# Mutating an antibody Fv against a HigA family antidote protein

The target is a HigA family addiction module antidote protein from Gammaproteobacteria: MMIHEPLHPGVILKDVLIDGTGLSISEAADRLGITRTTLSRLLNQHAGISPEMALRLSRFLNTSIDMWINLQSQYDIWNVKQNATNINIIPLERNVV

The starting Fv, with its heavy chain (HC) and light chain (LC) each numbered sequentially: VH: EVQLVESGGGLVQPGGSLRLSCAASGFTVSKYRMHWVRQAPGKGLEWVGLIIPRYNFTIYDPKFQDRATISADNSKNTAYLQMNSLRAEDTAVYYCARFEKGLLDYWGQGTLVTVSS VL: DIQMTQSPSSLSASVGDRVTITCRASRDIRRYLNWYQQKPGKAPKVLIYYADKLAEGVPSRFSGSGSGTDYTLTISSLQPEDFATYYCLQAYELFLTFGQGTKVEIK

Modelled complex:
């Protein structure tokens, strides 16, 4: 999948879970078995989707765990690439002559 | 004018597969949630699932999860429903509908799928 | 997983009658309840959204009420064109659920 600038998973989750539904943040947090503060941090892009959170979301929304993990990974990879101005790694050489 | 047109219905053998199309005009499919709803002859409305094309995000009623695939092609402004392993009870009119702010506000006219040998 | 129970499943009434259809959710849906009308051979058409808001172009004889788990559609004076099947729909969660429908027949 080619993604130029992926959305933070919190943006997607806010749209899916809160916007266009009748759920409040507090009710969604209760249904997910987490605190309102934990959910709010994710929805406001101050936290990422952990594997445990991906499990909770997959059970609540009847999705795969992998879908949430992949959304988070795509964002993390993009973010690392944007902030990698001075990471200098010499590639492992295959053969010595 | 907002319009949705379903196509791809017809007669199918049990165990077969079918891909339904929902061509949209008057709005951009990728800016909305698109739903599939079916209705067996003489029966009520049954929700199949949704896609949010912007994220390629899909959710299905568990009844269909192993046999249905909802997709979208944003360049063609079209949503799709692929159904596999069809049975007689899958005989129905299949509707697509646009979802906005808690409401299925526009529906297509439906396409009939008949599953019989 | 919200179940919607609609009653009655069918009714017969005369032109001018007041008709009431109820819809009960298996849990609080906080007024995210819509009503649809479907005539034979046609797609459903929205009448009421958010429990009591009249959709554009819908006659004022239609009204909705309710909160929590119990919701009502009322037709104050039944007209010949109101012969149809009526469905409630919960849009509280991403998993949409319809009631089983109420067929209204006009004598």
């Amino acid at each position: 999948m080619m993604i130029h600038e992926p959305l933070h998973p919190g943006v997607i989750l806010k749209d899916v879970l809160i916007d266009g539904t009748g759920l409040s943040i507090s009710e969604a947090a209760d249904r997910l078995g987490i605190t309102r503060t934990t959910l709010s941090r994710l929805l406001n892009q101050h936290a990422g989707i952990s594997p445990e959170m991906a499990l909770r979301l997959s059970r609540f929304l009847n999705t795969s765990i992998d879908m949430w993990i992949n959304l988070q990974s795509q964002y993390d990879i993009w973010n690392v690439k944007q902030n990698a101005t001075n990471i200098n790694i010499i590639p492992l050489e295959r053969n010595v002559v | 004018e907002v319009q949705l047109v379903e196509s791809g219905g017809g007669l199918v053998q049990p165990g077969g597969s079918l891909r339904l199309s929902c061509a949209a005009s008057g709005f951009t499919v990728s800016k909305y949630r698109m739903h599939w709803v079916r209705q067996a002859p003489g029966k009520g409305l049954e929700w199949v699932g949704l896609i949010i094309p912007r994220y390629n995000f899909t959710i299905y009623d568990p009844k269909f999860q192993d046999r249905a695939t909802i997709s979208a092609d944003n360049s063609k402004n079209t949503a799709y429903l692929q159904m596999n392993s069809l049975r007689a009870e899958d005989t129905a009119v299949y509707y697509c509908a646009r979802f906005e702010k808690g409401l299925l506000d526009y529906w297509g006219q439906g396409t009939l799928v008949t599953v019989s040998s | 997983d919200i179940q919607m129970t609609q009653s009655p499943s069918s009714l017969s009434a005369s032109v001018g009658d007041r008709v009431t259809i109820t819809c009960r959710a298996s849990r609080d849906i906080r007024r995210y309840l819509n009503w649809y009308q479907q005539k034979p051979g046609k797609a459903p058409k929205v009448l009421i959204y958010y429990a009591d808001k009249l959709a554009e172009g819908v006659p004022s004889r239609f009204s909705g009420s309710g909160s929590g788990t119990d919701y009502t559609l009322t037709i104050s004076s039944l007209q010949p064109e109101d012969f149809a099947t009526y469905y409630c729909l919960q849009a509280y969660e991403l998993f949409l659920t319809f009631g089983q429908g109420t067929k209204v027949e006009i004598k």

All structures and mutational effects described here come from computation, and none has been measured experimentally.

## Round 1: LC F95H

LC F95, in CDR-L3, rests against target L61 and N62. Replacing it with histidine is predicted to impair binding, so the starting design remains the parent sequence. H95 finds no steady partner, although LC L94 now reaches target L61. The smaller, more polar ring is probably a poorer cover for that leucine.

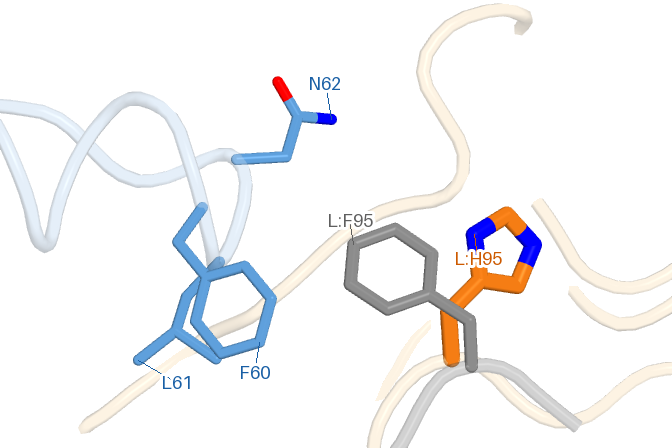
LC F95H beside target F60, L61 and N62, with the old side chain in gray, the new one in orange and target residues in blue. Only one of the repeated predictions is pictured each time, with dashes for its possible hydrogen bonds; the text counts only contacts that most of the models share.

## Round 2: LC Y32H and LC E93D

LC Y32 in CDR-L1 lies against target T21 and G22, while LC E93 in CDR-L3 forms a salt bridge with target R31. Changing them to histidine and aspartate is predicted to be neutral, and neither mutation is kept. H32 touches only target G22, and D93 preserves the salt bridge, suggesting that a shorter acid can serve here.

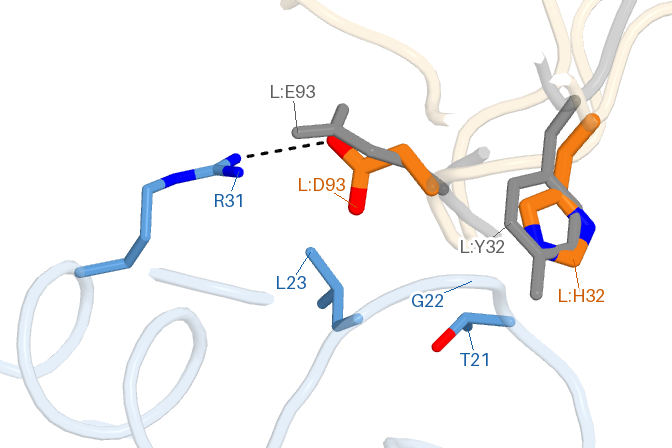
LC Y32H and E93D with target T21, G22, L23 and R31.

## Round 3: HC G102H

HC G102 in CDR-H3 only grazes target G20. With histidine in its place, the modelled interaction gets stronger, and G102H enters the parent sequence. H102 packs against target G20 and T21. Glycine leaves a loop's backbone accessible, and covering it with a ring plausibly outweighs two losses elsewhere: the HC Y60 backbone hydrogen bond to target N62 and the LC L94 contact with target V16.

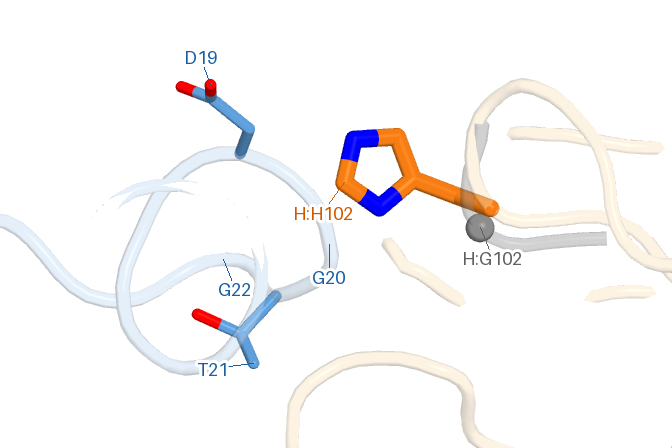
HC G102H with target D19, G20, T21 and G22.

## Round 4: HC F57L and LC Y32F

HC F57 in CDR-H2, which contacts target V16, M67 and W68, becomes leucine, and LC Y32, now touching only target G22, becomes phenylalanine. Predicted affinity is higher, and both mutations are carried forward.

L57 keeps target M67 and W68 but gives up V16, F32 stays on target G22, and the HC Y60 hydrogen bond returns. Leucine may fit the hydrophobic helix surface more comfortably, or LC position 32 may do better without a hydroxyl. Their contributions cannot be separated.

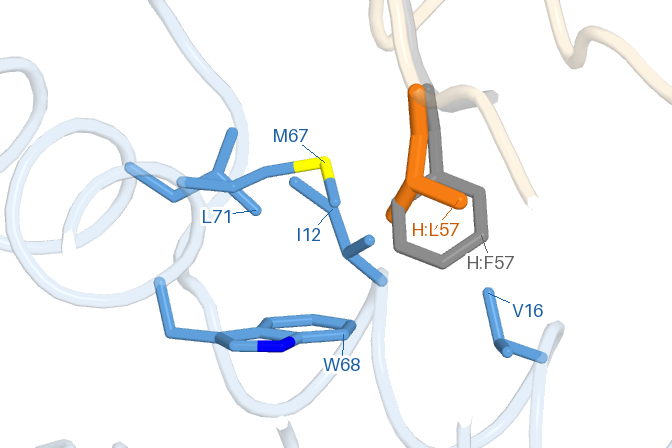
HC F57L among target I12, V16, M67, W68 and L71.

## Round 5: HC R33P

HC R33 in CDR-H1 holds target D15 through a salt bridge and a hydrogen bond to its backbone. Proline here is predicted to be deleterious and is discarded. P33 makes no lasting contact, though HC I52 and LC L94 settle against target V16. Losing both polar links probably contributes, and proline may also constrain the binder's backbone unfavorably.

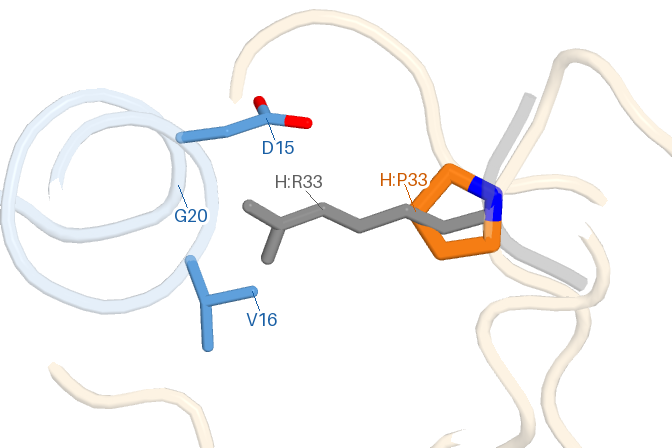
HC R33P with target D15, V16 and G20.

## Round 6: LC R30H

LC R30 in CDR-L1 pairs with the negative charge of target E27. A histidine is predicted to be tolerated, but the parent sequence keeps arginine. H30 has no steady contact, and HC H102 slips off target G20. The salt bridge seems to add little, as is common for charge pairs exposed to water.

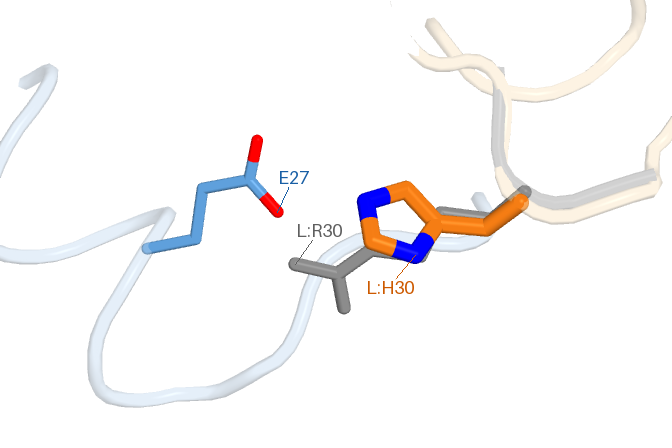
LC R30H and target E27.

## Round 7: LC R30E and LC A91Y

LC R30, the partner of target E27, becomes glutamate, while LC A91 in CDR-L3, which just brushes target T21 and G22, becomes tyrosine. The pair is predicted to be severely damaging and is dropped. The variant cannot be placed reliably on the target, so its contacts are unknown. E30 could repel target E27, and Y91 could crowd the target loop, but neither can be singled out.

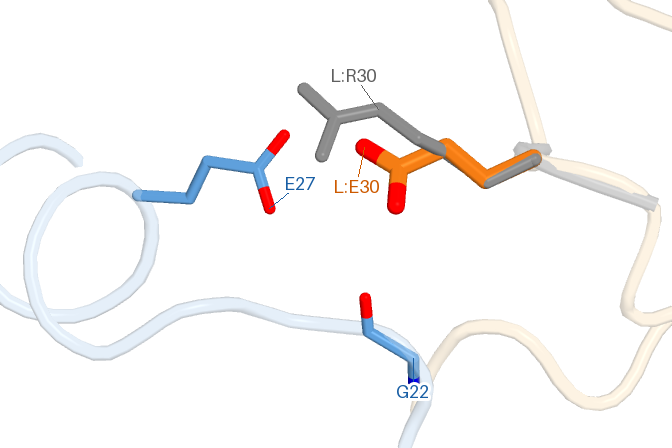
LC R30E near target G22 and E27, with the variant laid onto the parent's pose.

## Round 8: HC L57H

HC L57 sits against target M67 and W68. When it becomes histidine, the modelled interaction gets much weaker, so leucine stays. No trustworthy binding arrangement emerges. Since both phenylalanine and leucine are accommodated here, the likely problem is polarity on a hydrophobic patch rather than size.

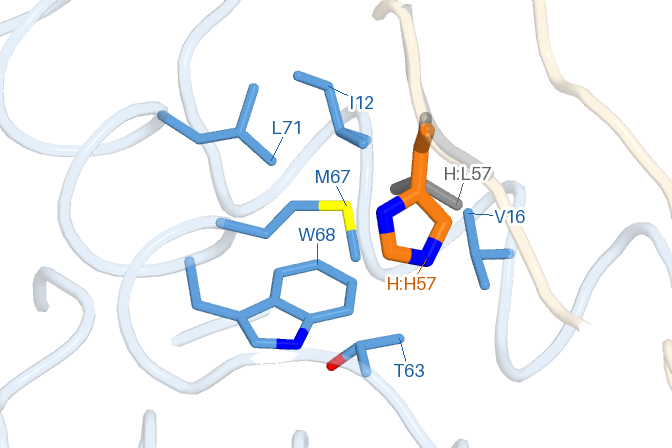
HC L57H superimposed on the parent's pose, with target I12, V16, T63, M67, W68 and L71.

## Round 9: HC I59M

HC I59 in CDR-H2 leans on target L61. Predicted affinity is lower with methionine, and the mutation is set aside. M59 still reaches target L61, but LC F95 no longer does. The two chains share this leucine, and a longer, more flexible side chain on one may disturb the fit of the other.

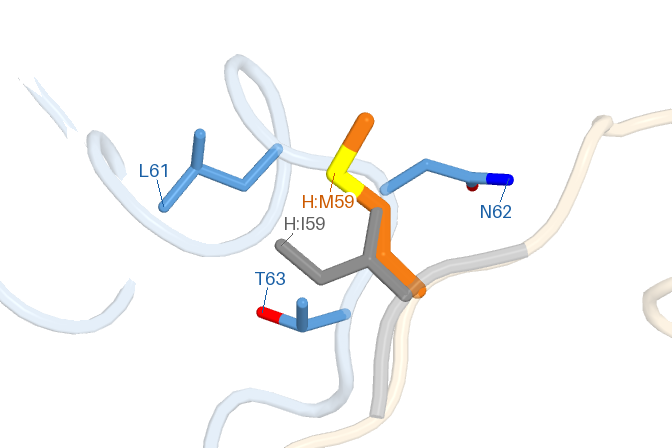
HC I59M with target L61, N62 and T63.

## Round 10: HC R33D and HC I59Q

Aspartate replaces HC R33, which engages target D15, and glutamine replaces HC I59, which touches target L61. Together they are predicted to impair binding greatly, and neither is retained. The modelled complex is too uncertain to read contacts from. An acid facing target D15 and a polar amide facing target L61 are both plausible causes.

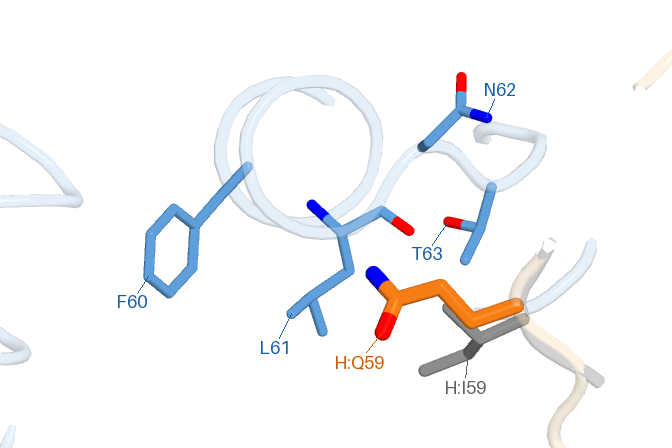
HC I59Q overlaid on the parent's pose, with target F60, L61, N62 and T63.

## Round 11: HC I52L

HC I52 in CDR-H2 makes only marginal contact with target V16. The change to leucine is predicted to be neutral, leaving the parent sequence as it is. L52 packs more fully against that valine, a reminder that an added contact need not bring a gain.

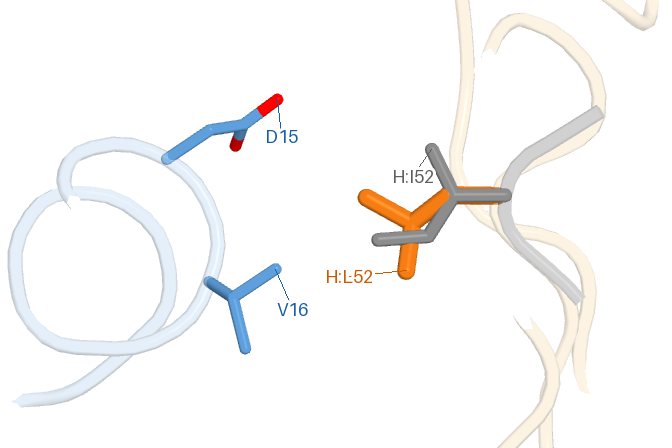
HC I52L beside target D15 and V16.

## Round 12: LC Y92Q

LC Y92 in CDR-L3 covers target G22 and L23, hydrogen bonds to target E27, and shares a backbone-to-backbone hydrogen bond with G22. With glutamine, the modelled interaction gets weaker, so tyrosine is retained. Q92 keeps the contacts with target G22 and even adds a hydrogen bond to its backbone, but loses target L23 and E27. The extra bond apparently cannot replace what the tyrosine side chain supplies.

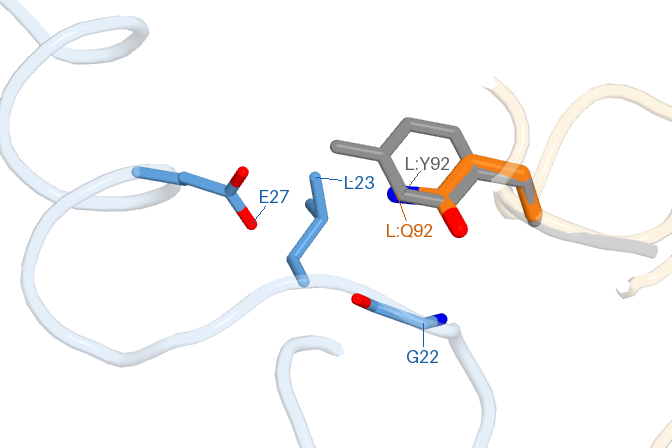
LC Y92Q with target G22, L23 and E27.

## Round 13: HC R54G

HC R54 in CDR-H2 lightly touches target L7. Removing its side chain is predicted to be tolerated, though the mutation is not adopted. G54 has no stable contact with the target, which suggests that the arginine contributes little.

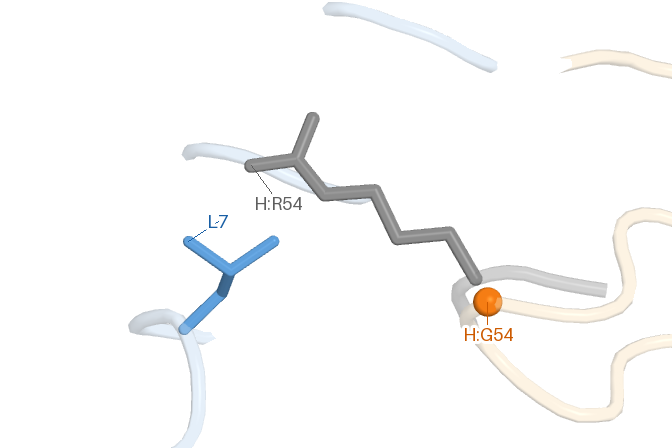
HC R54G and target L7.

## Round 14: LC Y92R

LC Y92, in contact with target G22, L23 and E27, now becomes arginine. This is predicted to be damaging, and the parent sequence is unchanged. R92 engages target G22 as glutamine does and forms a salt bridge with target E27, while LC L94 gains target V16. Both polar replacements lose target L23, pointing to hydrophobic packing as the more valuable role of this position.

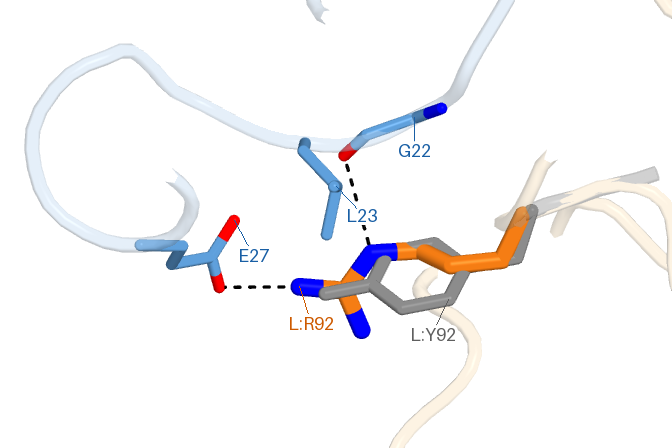
LC Y92R with target G22, L23 and E27.

## Round 15: LC L94V

LC L94 in CDR-L3 lies against target T21. Shortening it to valine is predicted to be advantageous, and L94V joins the parent sequence. V94 contacts target L61 instead, alongside HC I59 and LC F95. The compact side chain trades a partly polar partner for a hydrophobic one and probably fills out the cluster around that leucine.

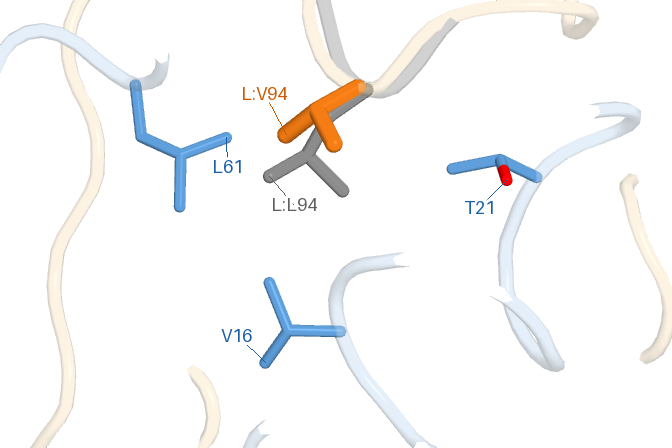
LC L94V with target V16, T21 and L61.

## Round 16: HC R33K and LC Y92L

HC R33, bound to target D15, becomes lysine, and LC Y92, on target G22, L23 and E27, becomes leucine. Predicted affinity is about the same, and the pair is not carried forward.

K33 reproduces both links to target D15. L92 keeps target G22 and L23 without the bond to E27, and LC R30 gains a hydrogen bond to the target G22 backbone. This fits the idea that covering L23 matters more than bonding to E27, although the two mutations could be offsetting each other.

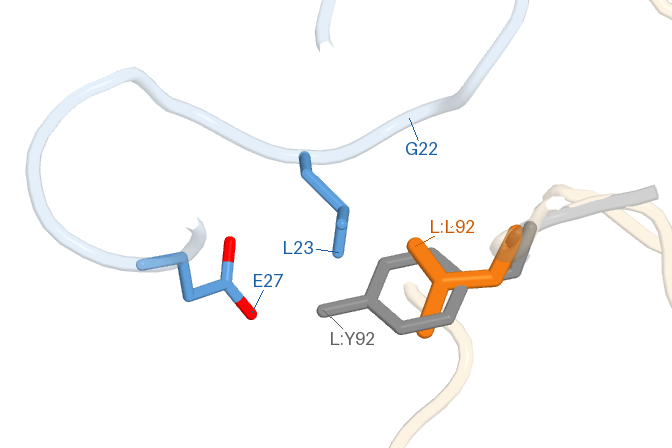
LC Y92L with target G22, L23 and E27.

## Round 17: HC R33Q and HC H102L

Glutamine replaces HC R33 at target D15, and leucine replaces HC H102 at target G20 and T21. The combination is predicted to be neutral, so the parent sequence stands.

Q33 loses target D15 and only skims G20, while L102 preserves the histidine's contacts. HC L57 picks up target V16, and HC F99 picks up target G20. The salt bridge thus appears dispensable in this setting, perhaps because added packing compensates.

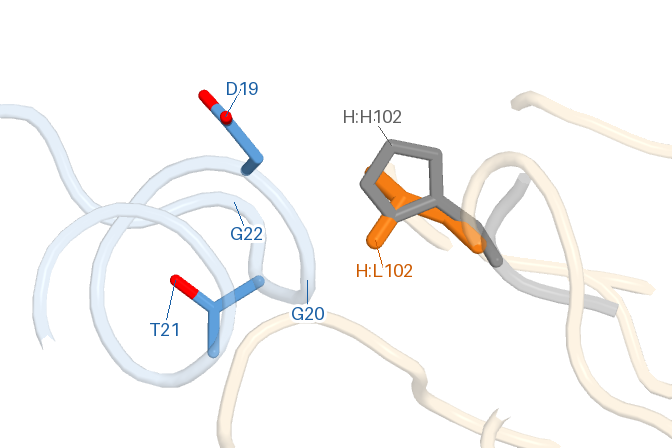
HC H102L with target D19, G20, T21 and G22.

## Round 18: HC H102W and LC Y92L

HC H102, over target G20 and T21, becomes tryptophan, while LC Y92, at target G22, L23 and E27, becomes leucine. The pair is predicted to be deleterious and is not kept.

W102 touches target T21 and hydrogen bonds to its backbone but leaves G20, which HC R33 now contacts. LC L92 and R30 behave as in round 16. Because Y92L is tolerated there, suspicion falls on the bulk of tryptophan, though neither mutation is tested alone.

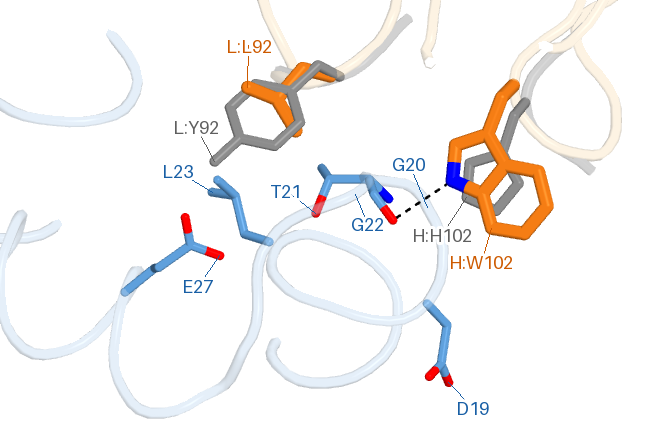
HC H102W and LC Y92L with target D19, G20, T21, G22, L23 and E27.

## The resulting design

The best design carries HC F57L, HC G102H, LC Y32F and LC L94V. Its predicted affinity is far higher than that of the starting Fv, and its interface is modelled with confidence.

Its sequence is: VH: EVQLVESGGGLVQPGGSLRLSCAASGFTVSKYRMHWVRQAPGKGLEWVGLIIPRYNLTIYDPKFQDRATISADNSKNTAYLQMNSLRAEDTAVYYCARFEKHLLDYWGQGTLVTVSS VL: DIQMTQSPSSLSASVGDRVTITCRASRDIRRFLNWYQQKPGKAPKVLIYYADKLAEGVPSRFSGSGSGTDYTLTISSLQPEDFATYYCLQAYEVFLTFGQGTKVEIK

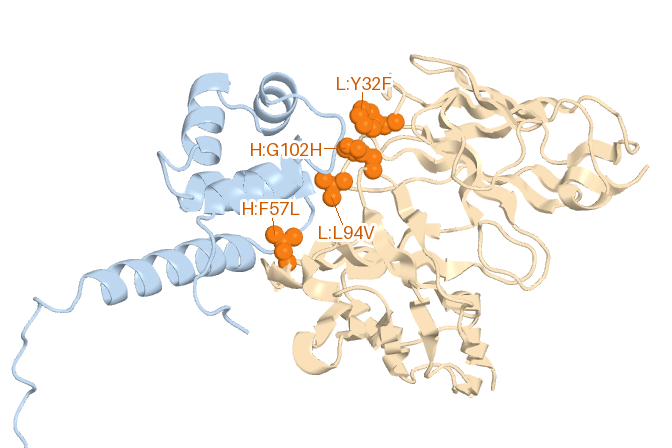
The whole final complex, with the target in pale blue, the binder in pale orange and the mutated side chains as orange spheres.

## What this target wants from a binder

The predictions favor well-fitted hydrophobic side chains at three sites. Target L61 is shared by HC I59, LC V94 and LC F95, and target M67 and W68 take a nonpolar residue such as HC L57. Target G22 and L23 call for an LC residue 92 that covers both, either tyrosine or possibly leucine. Along the same target loop, G20 and T21 suit a medium-sized residue at HC 102, such as histidine, while LC F32 lies against target G22.

Charge pairs look more negotiable. Arginine or lysine at HC 33 complements target D15, yet glutamine is tolerated alongside HC H102L, and the LC R30 salt bridge can go at little predicted cost. HC Y55, on target L7, I12 and D15, and HC Y60 and Q65, bonded to target N62, also belong to the interface, but their importance is untested.

The predictions disfavor polar replacements at HC 57, LC 92 and LC 95, methionine at HC 59 and proline at HC 33. With less certainty, since the evidence comes from paired mutations, they also argue against acids facing target D15 or E27, glutamine at HC 59, tyrosine at LC 91 and tryptophan at HC 102.